The target is a YchJ-like middle NTF2-like domain-containing protein from Kiritimatiellota.

Target sequence, possibly one domain of the protein: MKFDKCPCGSGIDFEACCGGIVAGRREALTAEALMRSRYTAYILKKVDYLVETTHPDERSDDLAGSIRKWMRQVEWLKLHVVATEGGSDLDEFGQVEFIAEYIANSGPGRHHECSVFEKVDGKWCYVGEECE

Starting antibody Fv, numbered sequentially along each chain: VH: EVQLVESGGGLVQPGKSLKLSCEASGFKFSRSGMHWVRQAPGRGLESVAYISFDGSTKKYADAVKGRFTVSRDNAKNLLFLQMNILKSEDTAMYYCARGKTILSYWGQGTMVTVSS VL: DIQMTQSPSSLPASLGDRVTINCQASQDIGNRLNWYQQKPGKAPKLLIYYAQFLQDGVPSRFSGSGSGRDSSFTISSLESEDIGSYYCQQFLEYPFTFGPGTKLEIK

The two are predicted to dock like this:
Amino acid sequence: MKFDKCPCGSGIDFEACCGGIVAGRREALTAEALMRSRYTAYILKKVDYLVETTHPDERSDDLAGSIRKWMRQVEWLKLHVVATEGGSDLDEFGQVEFIAEYIANSGPGRHHECSVFEKVDGKWCYVGEECE
Amino acid sequence: EVQLVESGGGLVQPGKSLKLSCEASGFKFSRSGMHWVRQAPGRGLESVAYISFDGSTKKYADAVKGRFTVSRDNAKNLLFLQMNILKSEDTAMYYCARGKTILSYWGQGTMVTVSS
Amino acid sequence: DIQMTQSPSSLPASLGDRVTINCQASQDIGNRLNWYQQKPGKAPKLLIYYAQFLQDGVPSRFSGSGSGRDSSFTISSLESEDIGSYYCQQFLEYPFTFGPGTKLEIK
Repeated sequence: MKFDKCPCGSGIDFEACCGGIVAGRREALTAEALMRSRYTAYILKKVDYLVETTHPDERSDDLAGSIRKWMRQVEWLKLHVVATEGGSDLDEFGQVEFIAEYIANSGPGRHHECSVFEKVDGKWCYVGEECE
Repeated sequence: EVQLVESGGGLVQPGKSLKLSCEASGFKFSRSGMHWVRQAPGRGLESVAYISFDGSTKKYADAVKGRFTVSRDNAKNLLFLQMNILKSEDTAMYYCARGKTILSYWGQGTMVTVSS
Repeated sequence: DIQMTQSPSSLPASLGDRVTINCQASQDIGNRLNWYQQKPGKAPKLLIYYAQFLQDGVPSRFSGSGSGRDSSFTISSLESEDIGSYYCQQFLEYPFTFGPGTKLEIK
């Protein structure tokens, strides 16, 4: 699938935004950049990228299977980055709150999450979501 | 089901202290930001304090800075508000609310009356 | 602090009416705005978040729209259970400030 503008909704060209990050040509420098790249990776069906960017302590044996199940169940439409806390290039922790609109077999829906991120060996990793 | 139960309110003289508590259940408290919001009788809603899920970030309204301290005990699912040097204008119903930017669930409140 | 205003401050309306409450911020807040309902003697309840999304369990007769400085909240057909006060709240920056409220009453 080829994109002109990044599907994460940043308004930046795909390669200069998430494309290069998901392909491994650049690193996500902020928690928000990582979150946007993971959203794009769901659209691109990049399971290995989603596993590799999950915090090592959070990689359950069935993580890849769970990711594939999500990918089959929904088609992502639009991402809204609602807020961030921490997660700058110099921080060790960050939170990114977002709303992702989607279509499933049951009709349109939305996913609201406050995701927690942490640097592991200098690289941002997804830790988990706030309970809702 | 999500439940938030505030306690610790009461009648107190100006200049004195109170400590409010909020007991949480039905969600992963240690993964949620928390707010204290107050409402003076017959008045609107006013933010008081915010504390991040791990307690690393605390924010306060100007009216309470230096007098109030928000804290949490994630092992016990408790949120606290230490209220020092109370003033009559602090008289209000105090609510705890769950969330970071979106206050999705609120407790029923505990009343604080500051009067001589 | 970001100042929030609401209009009207009091709104008498009849059952079945379309009701609109307006909210204005002192600066551009984008969509970073929530709407809460407070029934008499009760805690506030979240209705609308991020200007437009219904909280789970909220009836579809409630809606929100707007961005920037101006937002609105609409009840498409007023029901008796909708009596109470309605507050907007910006969340662009702390302190998250609330509008002064709109008291909705059935005629």

Every structure and binding outcome here comes from computational prediction, not from measurement.

The first mutant changes light-chain tyrosine 49 to histidine and tyrosine 50 to phenylalanine, and is computed to be strongly unfavorable. In the parent sequence (the best design so far, here the starting one), framework Tyr49 lies against target Ile99 and Arg110 and hydrogen-bonds to the arginine. Tyr50, in CDR-L2, covers target His80, Val82 and Ile99. The mutant cannot be placed reliably on the target. The shorter histidine may not reach Arg110, but either swap could be responsible.

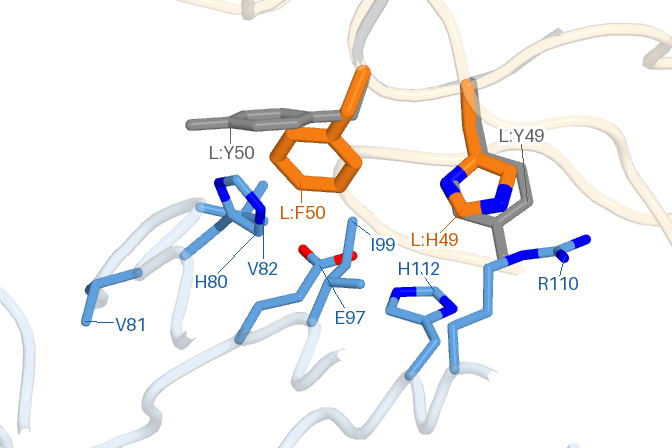
Light-chain tyrosine 49 to histidine and tyrosine 50 to phenylalanine, overlaid on the parent pose near target His80, Val82, Ile99 and Arg110, with old side chains gray, new ones orange and target residues blue. Each close-up shows one of several predicted models, with close polar atoms joined by dashes; only those that persist from model to model count as bonds in the text.

Heavy-chain phenylalanine 27 to serine, in CDR-H1, is predicted to be neutral. The ring rests on target Cys131, whereas serine makes no lasting contact, so this packing seems to contribute little at this stage. The parent sequence stays.

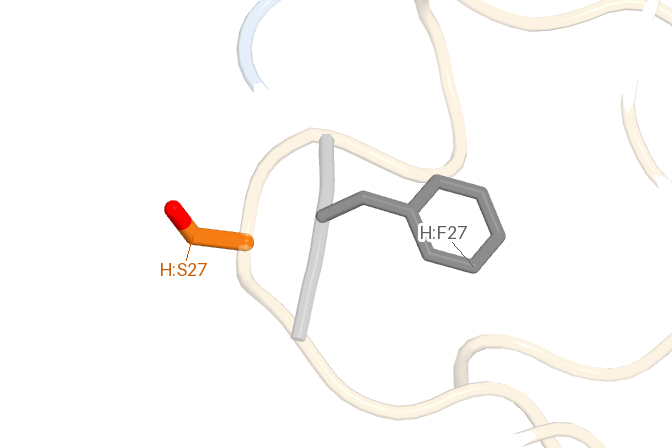
Heavy-chain phenylalanine 27 to serine, with the parent overlaid on the mutant's pose and no target residue near enough to draw.

Swapping heavy-chain threonine 57 to glycine and tyrosine 105 to phenylalanine leaves predicted affinity about the same. Thr57, in CDR-H2, hydrogen-bonds and packs with target Glu85, which glycine only grazes. In CDR-H3, Tyr105's faint contact with target Glu132 disappears. Glu85 has other partners in the parent, heavy-chain Tyr50 and Lys100, which may make Thr57 dispensable. Neither swap is kept.

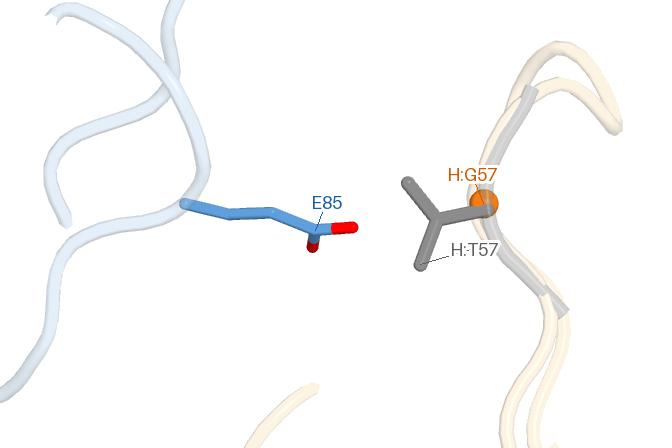
Heavy-chain threonine 57 to glycine beside target Glu85.

Heavy-chain arginine 31 to tyrosine with phenylalanine 53 to leucine brings a large predicted loss. Arg31, in CDR-H1, lies against target Glu130, and Phe53, in CDR-H2, against the strand residues Gln95 and Val116. The mutant has no dependable binding pose. Removing a positive charge beside the target's acidic C-terminal tail could hurt, as could replacing a flat ring with a smaller, branched side chain.

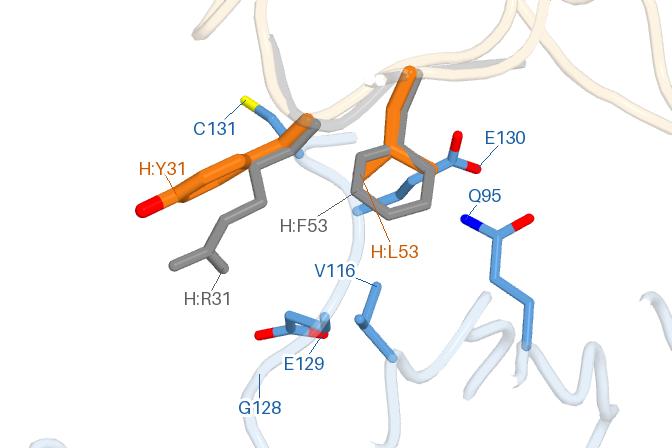
Heavy-chain arginine 31 to tyrosine and phenylalanine 53 to leucine, overlaid on the parent pose near target Gln95, Val116 and Glu130.

Heavy-chain arginine 98 to leucine plus light-chain leucine 54 to valine is predicted to be neutral, and is not adopted. Arg98, in CDR-H3, forms a salt bridge with target Glu132 and a hydrogen bond to the Cys131 backbone, while leucine merely brushes Glu132. Bonds to a chain end may be worth little because it can move. In CDR-L2, residue 54 bonds to target Arg110 through its backbone, and valine preserves that bond.

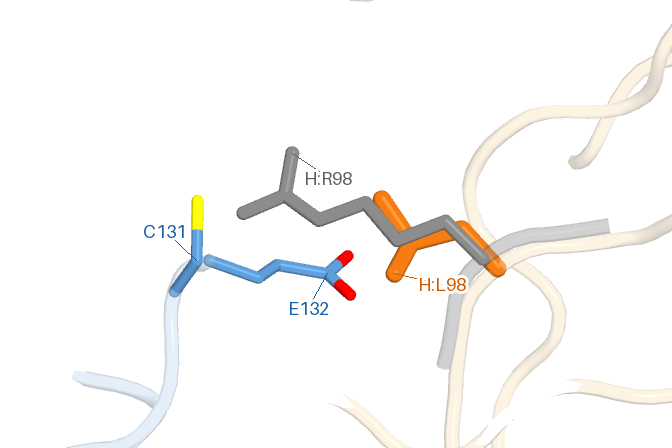
Heavy-chain arginine 98 to leucine near target Cys131 and Glu132.

With heavy-chain serine 52 to tyrosine and light-chain leucine 54 to phenylalanine, predicted affinity decreases sharply. Ser52, in CDR-H2, sits at the edge of contact with target Glu85, and Leu54 supplies the backbone bond to target Arg110. Both swaps add bulky rings, so crowding is plausible, but the mutant's placement is too uncertain to show where.

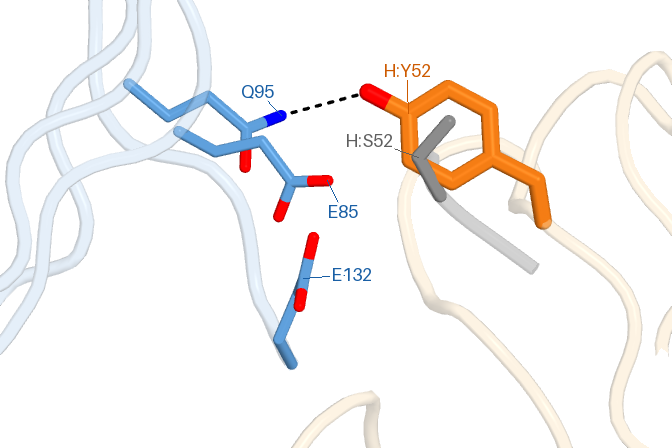
Heavy-chain serine 52 to tyrosine near target Glu85, Gln95 and Glu132.

Heavy-chain arginine 31 to phenylalanine with tyrosine 50 to phenylalanine is predicted to impair binding severely. The pair removes the arginine beside target Glu130 and the CDR-H2 hydroxyl that bonds to target Glu85, and no credible pose emerges. An aromatic residue at 31 again accompanies a loss, though again with another swap alongside.

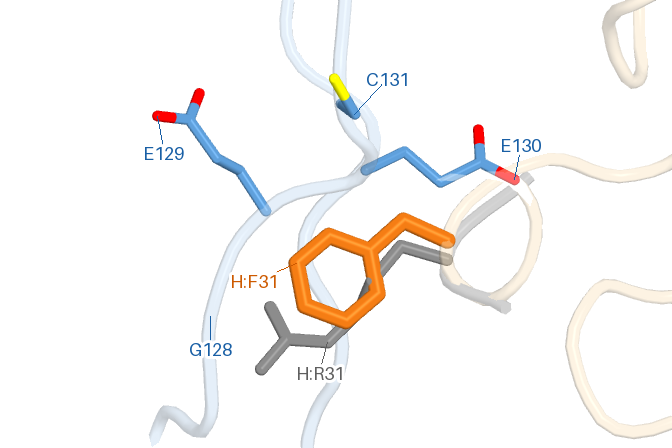
Heavy-chain arginine 31 to phenylalanine, overlaid on the parent pose near target Gly128 through Cys131.

Heavy-chain glycine 33 to alanine with light-chain arginine 32 to histidine gives a predicted gain. In CDR-H1, Ala33 retains glycine's backbone hydrogen bond to target Glu130. In CDR-L1, Arg32 bonds to the backbone of target Val81 and Val82, while histidine reaches only Val82. Heavy-chain Ser32 now bonds to the Glu130 backbone, and heavy-chain Arg98 packs against target Cys131. Alanine may steady its loop by restricting the backbone, although the swaps cannot be credited separately. Both enter the parent sequence.

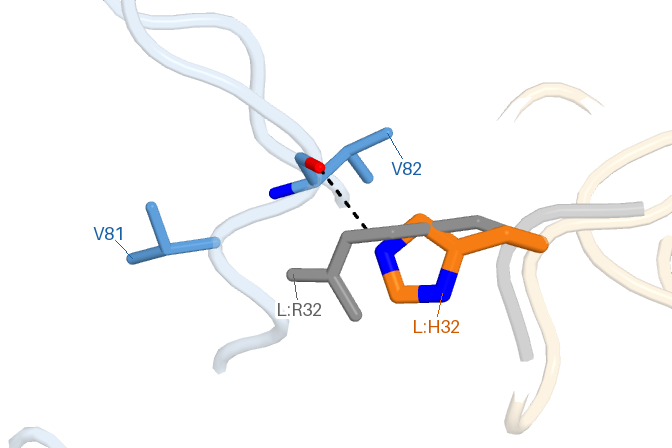
Light-chain arginine 32 to histidine beside target Val81 and Val82.

Heavy-chain serine 32 to alanine with serine 104 to aspartate is computed to be favorable. Ala32 trades serine's hydrogen bond for packing against target Glu130. In CDR-H3, where Ser104 has no stable contact, aspartate puts a negative charge near that same glutamate, which would ordinarily repel it. Heavy-chain Phe27 and Lys28 now pack against Glu130, and Lys28 adds a backbone-to-backbone hydrogen bond with it.

Meanwhile, heavy-chain Phe53 leaves target Glu130, heavy-chain Arg98 stops packing against target Cys131, and light-chain His32 loses its bond to target Val82. The tail may sit better along CDR-H1, but the contacts do not explain any benefit from aspartate. Both swaps are carried forward.

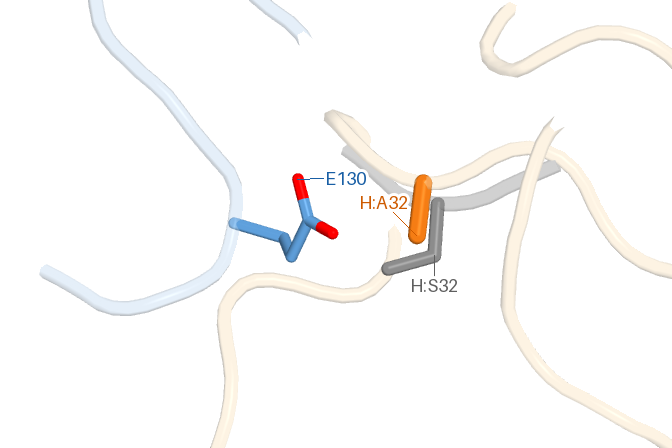
Heavy-chain serine 32 to alanine beside target Glu130.

Light-chain tyrosine 49 to histidine with leucine 54 to methionine is predicted to be highly deleterious. Tyr49 now rests on target Ile99 and His112, and both it and the Leu54 backbone bond to target Arg110. The mutant finds no well-defined position. Histidine 49 is shared with the first mutant, making it the likelier cause, though it is not tested alone.

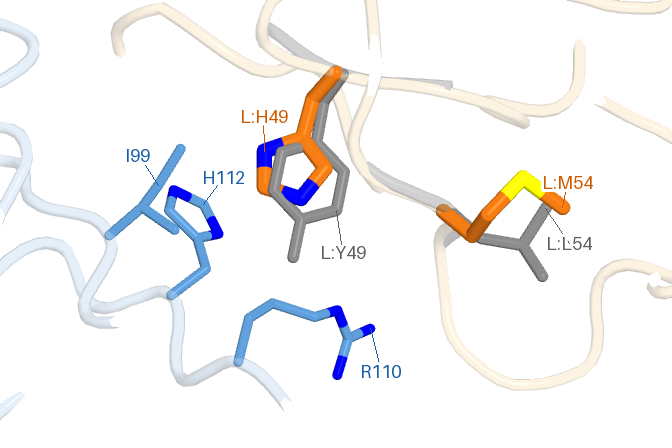
Light-chain tyrosine 49 to histidine and leucine 54 to methionine, overlaid on the parent pose near target Ile99, Arg110 and His112.

Heavy-chain phenylalanine 27 to leucine is computed to be unfavorable. Leucine fails to maintain the ring's contact with target Glu130. Heavy-chain Lys28 and Arg98 also lose their packing there, and the Lys28 backbone bond goes too. Serine was tolerated at 27 in the starting design, so the ring appears to matter once it helps cradle Glu130.

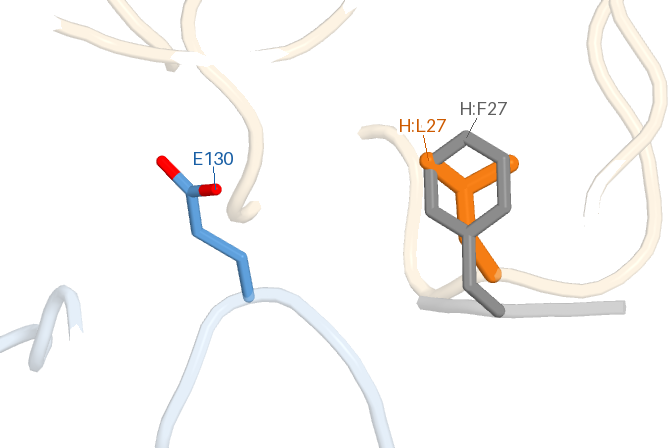
Heavy-chain phenylalanine 27 to leucine near target Glu130.

Heavy-chain threonine 101 to valine, in CDR-H3, causes a large predicted loss. Threonine hydrogen-bonds to target Glu97 through both side chain and backbone. Valine, similar in shape but without a hydroxyl, loses those bonds and leans on target Ala83. Heavy-chain Phe27, Lys28 and Arg98 stop packing against target Glu130, and new contacts from heavy-chain Ser52 to target Glu85 and light-chain Tyr49 to target Arg110 do not compensate. The hydroxyl probably satisfies Glu97 and helps position the wider interface.

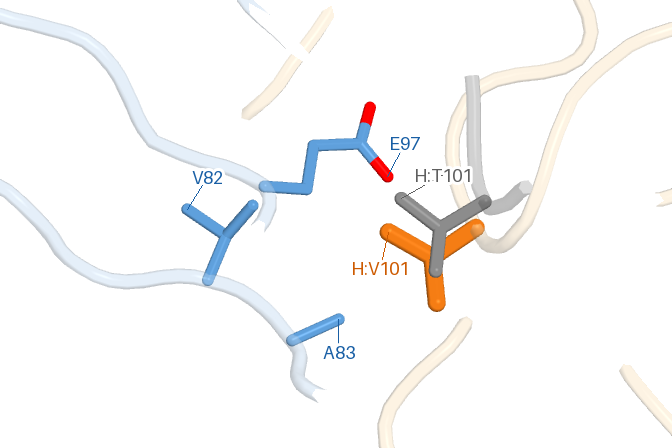
Heavy-chain threonine 101 to valine near target Val82, Ala83 and Glu97.

Predicted affinity decreases steeply for heavy-chain isoleucine 102 to leucine with light-chain tyrosine 50 to methionine. Ile102, in CDR-H3, meets target His112, and Tyr50 spans target His80, Val82 and Ile99. The mutant's pose is unresolved. Both replacements are hydrophobic, which suggests that shape, or the tyrosine hydroxyl, matters at one or both sites.

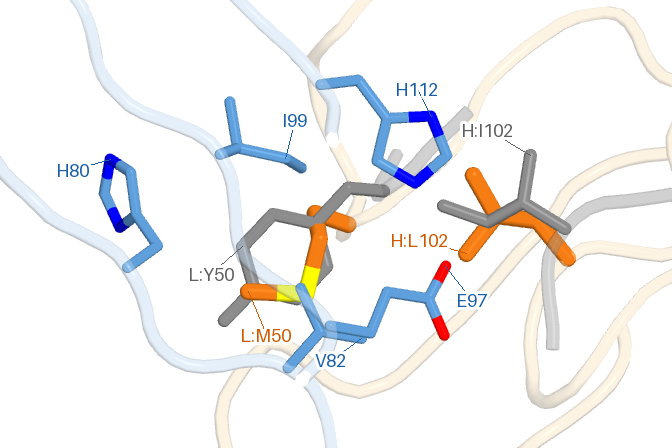
Heavy-chain isoleucine 102 to leucine and light-chain tyrosine 50 to methionine near target His80, Val82, Ile99 and His112.

Heavy-chain phenylalanine 53 to leucine with light-chain phenylalanine 53 to lysine is computed to be strongly unfavorable. The heavy-chain ring covers target Phe93, Gln95 and Val116, and the light-chain ring, in CDR-L2, covers target His80, Ile99 and Glu101. Without them, no trustworthy complex is predicted. Lysine could in principle pair with Glu101, but flat rings probably fit these strand surfaces better.

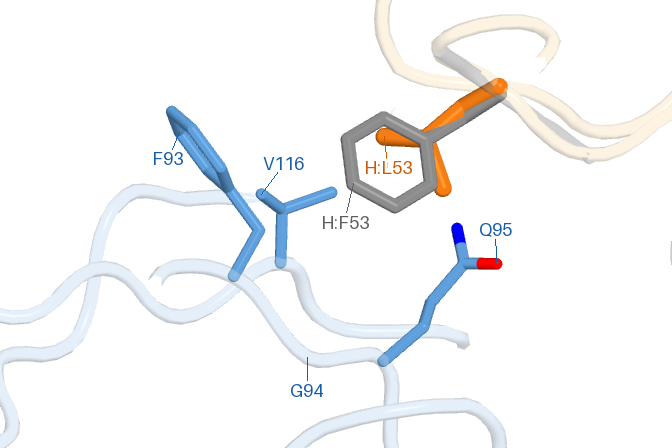
Heavy-chain phenylalanine 53 to leucine, overlaid on the parent pose near target Phe93, Gly94, Gln95 and Val116.

Heavy-chain phenylalanine 53 to tyrosine with lysine 100 to threonine is predicted to impair binding greatly. Lys100, in CDR-H3, lies along target Thr84, Glu85 and Cys114 and forms a salt bridge with Glu85. The mutant cannot be positioned with confidence. Threonine may be too short to fill that space, or the added hydroxyl at 53 may fit poorly against target Phe93, Gln95 and Val116.

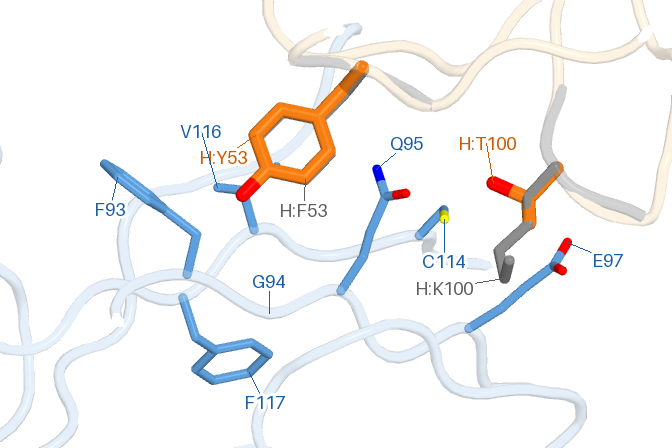
Heavy-chain phenylalanine 53 to tyrosine and lysine 100 to threonine, overlaid on the parent pose near target Phe93, Gln95, Cys114 and Val116.

Heavy-chain lysine 100 to leucine is predicted to be beneficial. Leucine gives up the salt bridge to target Glu85 and packs against target Ala83 and Glu97 instead. Heavy-chain Ser52, Phe53 and Ile102 gain contacts with target Glu85, Gly94 and Glu97, respectively. A snug nonpolar fit seems to be worth more here than the charge pair, so lost charge alone is unlikely to explain the previous mutant. The swap is kept.

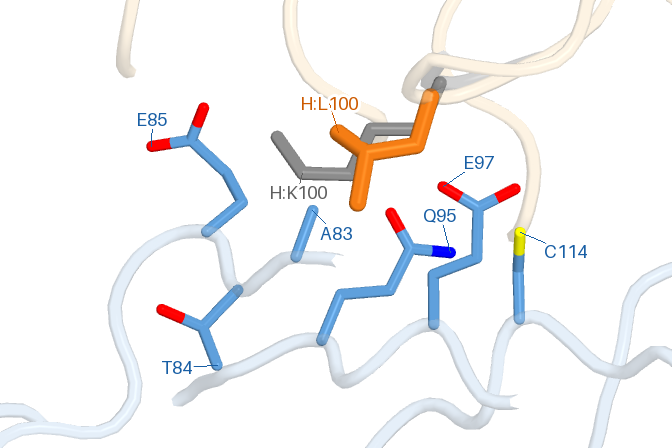
Heavy-chain lysine 100 to leucine among target Ala83, Thr84, Glu85, Glu97 and Cys114.

This mutant is the best design overall, with a confidently modelled interface and a large predicted gain over the start. It carries heavy-chain Ala32, Ala33, Leu100 and Asp104, and light-chain His32.

Final sequence: VH: EVQLVESGGGLVQPGKSLKLSCEASGFKFSRAAMHWVRQAPGRGLESVAYISFDGSTKKYADAVKGRFTVSRDNAKNLLFLQMNILKSEDTAMYYCARGLTILDYWGQGTMVTVSS VL: DIQMTQSPSSLPASLGDRVTINCQASQDIGNHLNWYQQKPGKAPKLLIYYAQFLQDGVPSRFSGSGSGRDSSFTISSLESEDIGSYYCQQFLEYPFTFGPGTKLEIK

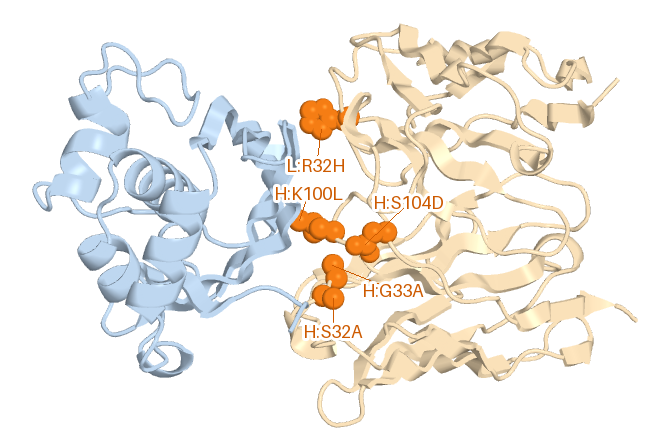
The final complex, with the target pale blue, the antibody pale orange and side chains that differ from the start as orange spheres.

The predictions favor a binder that covers the target's strands while holding its acidic tail. Single swaps give the clearest guidance. Heavy-chain 101 needs a hydroxyl for target Glu97, heavy-chain 100 does better with leucine than lysine, and heavy-chain 27 prefers phenylalanine once it meets target Glu130. Alanines at heavy-chain 32 and 33 accompany predicted gains, though neither is isolated.

Paired swaps suggest, less firmly, keeping light-chain Tyr49, Tyr50 and Phe53 over target His80, Val82, Ile99 and Arg110. On the heavy chain, they support Phe53 against target Gln95 and Val116, Ile102 against target His112, and Tyr50 bonded to target Glu85. They also support Arg31, which in the final model lies along the tail and forms a salt bridge with target Glu58. The predictions argue against removing these rings or placing aromatic residues at heavy-chain 31 or 52, and they give little reason to preserve the salt bridges to Glu85 or Glu132 for their own sake.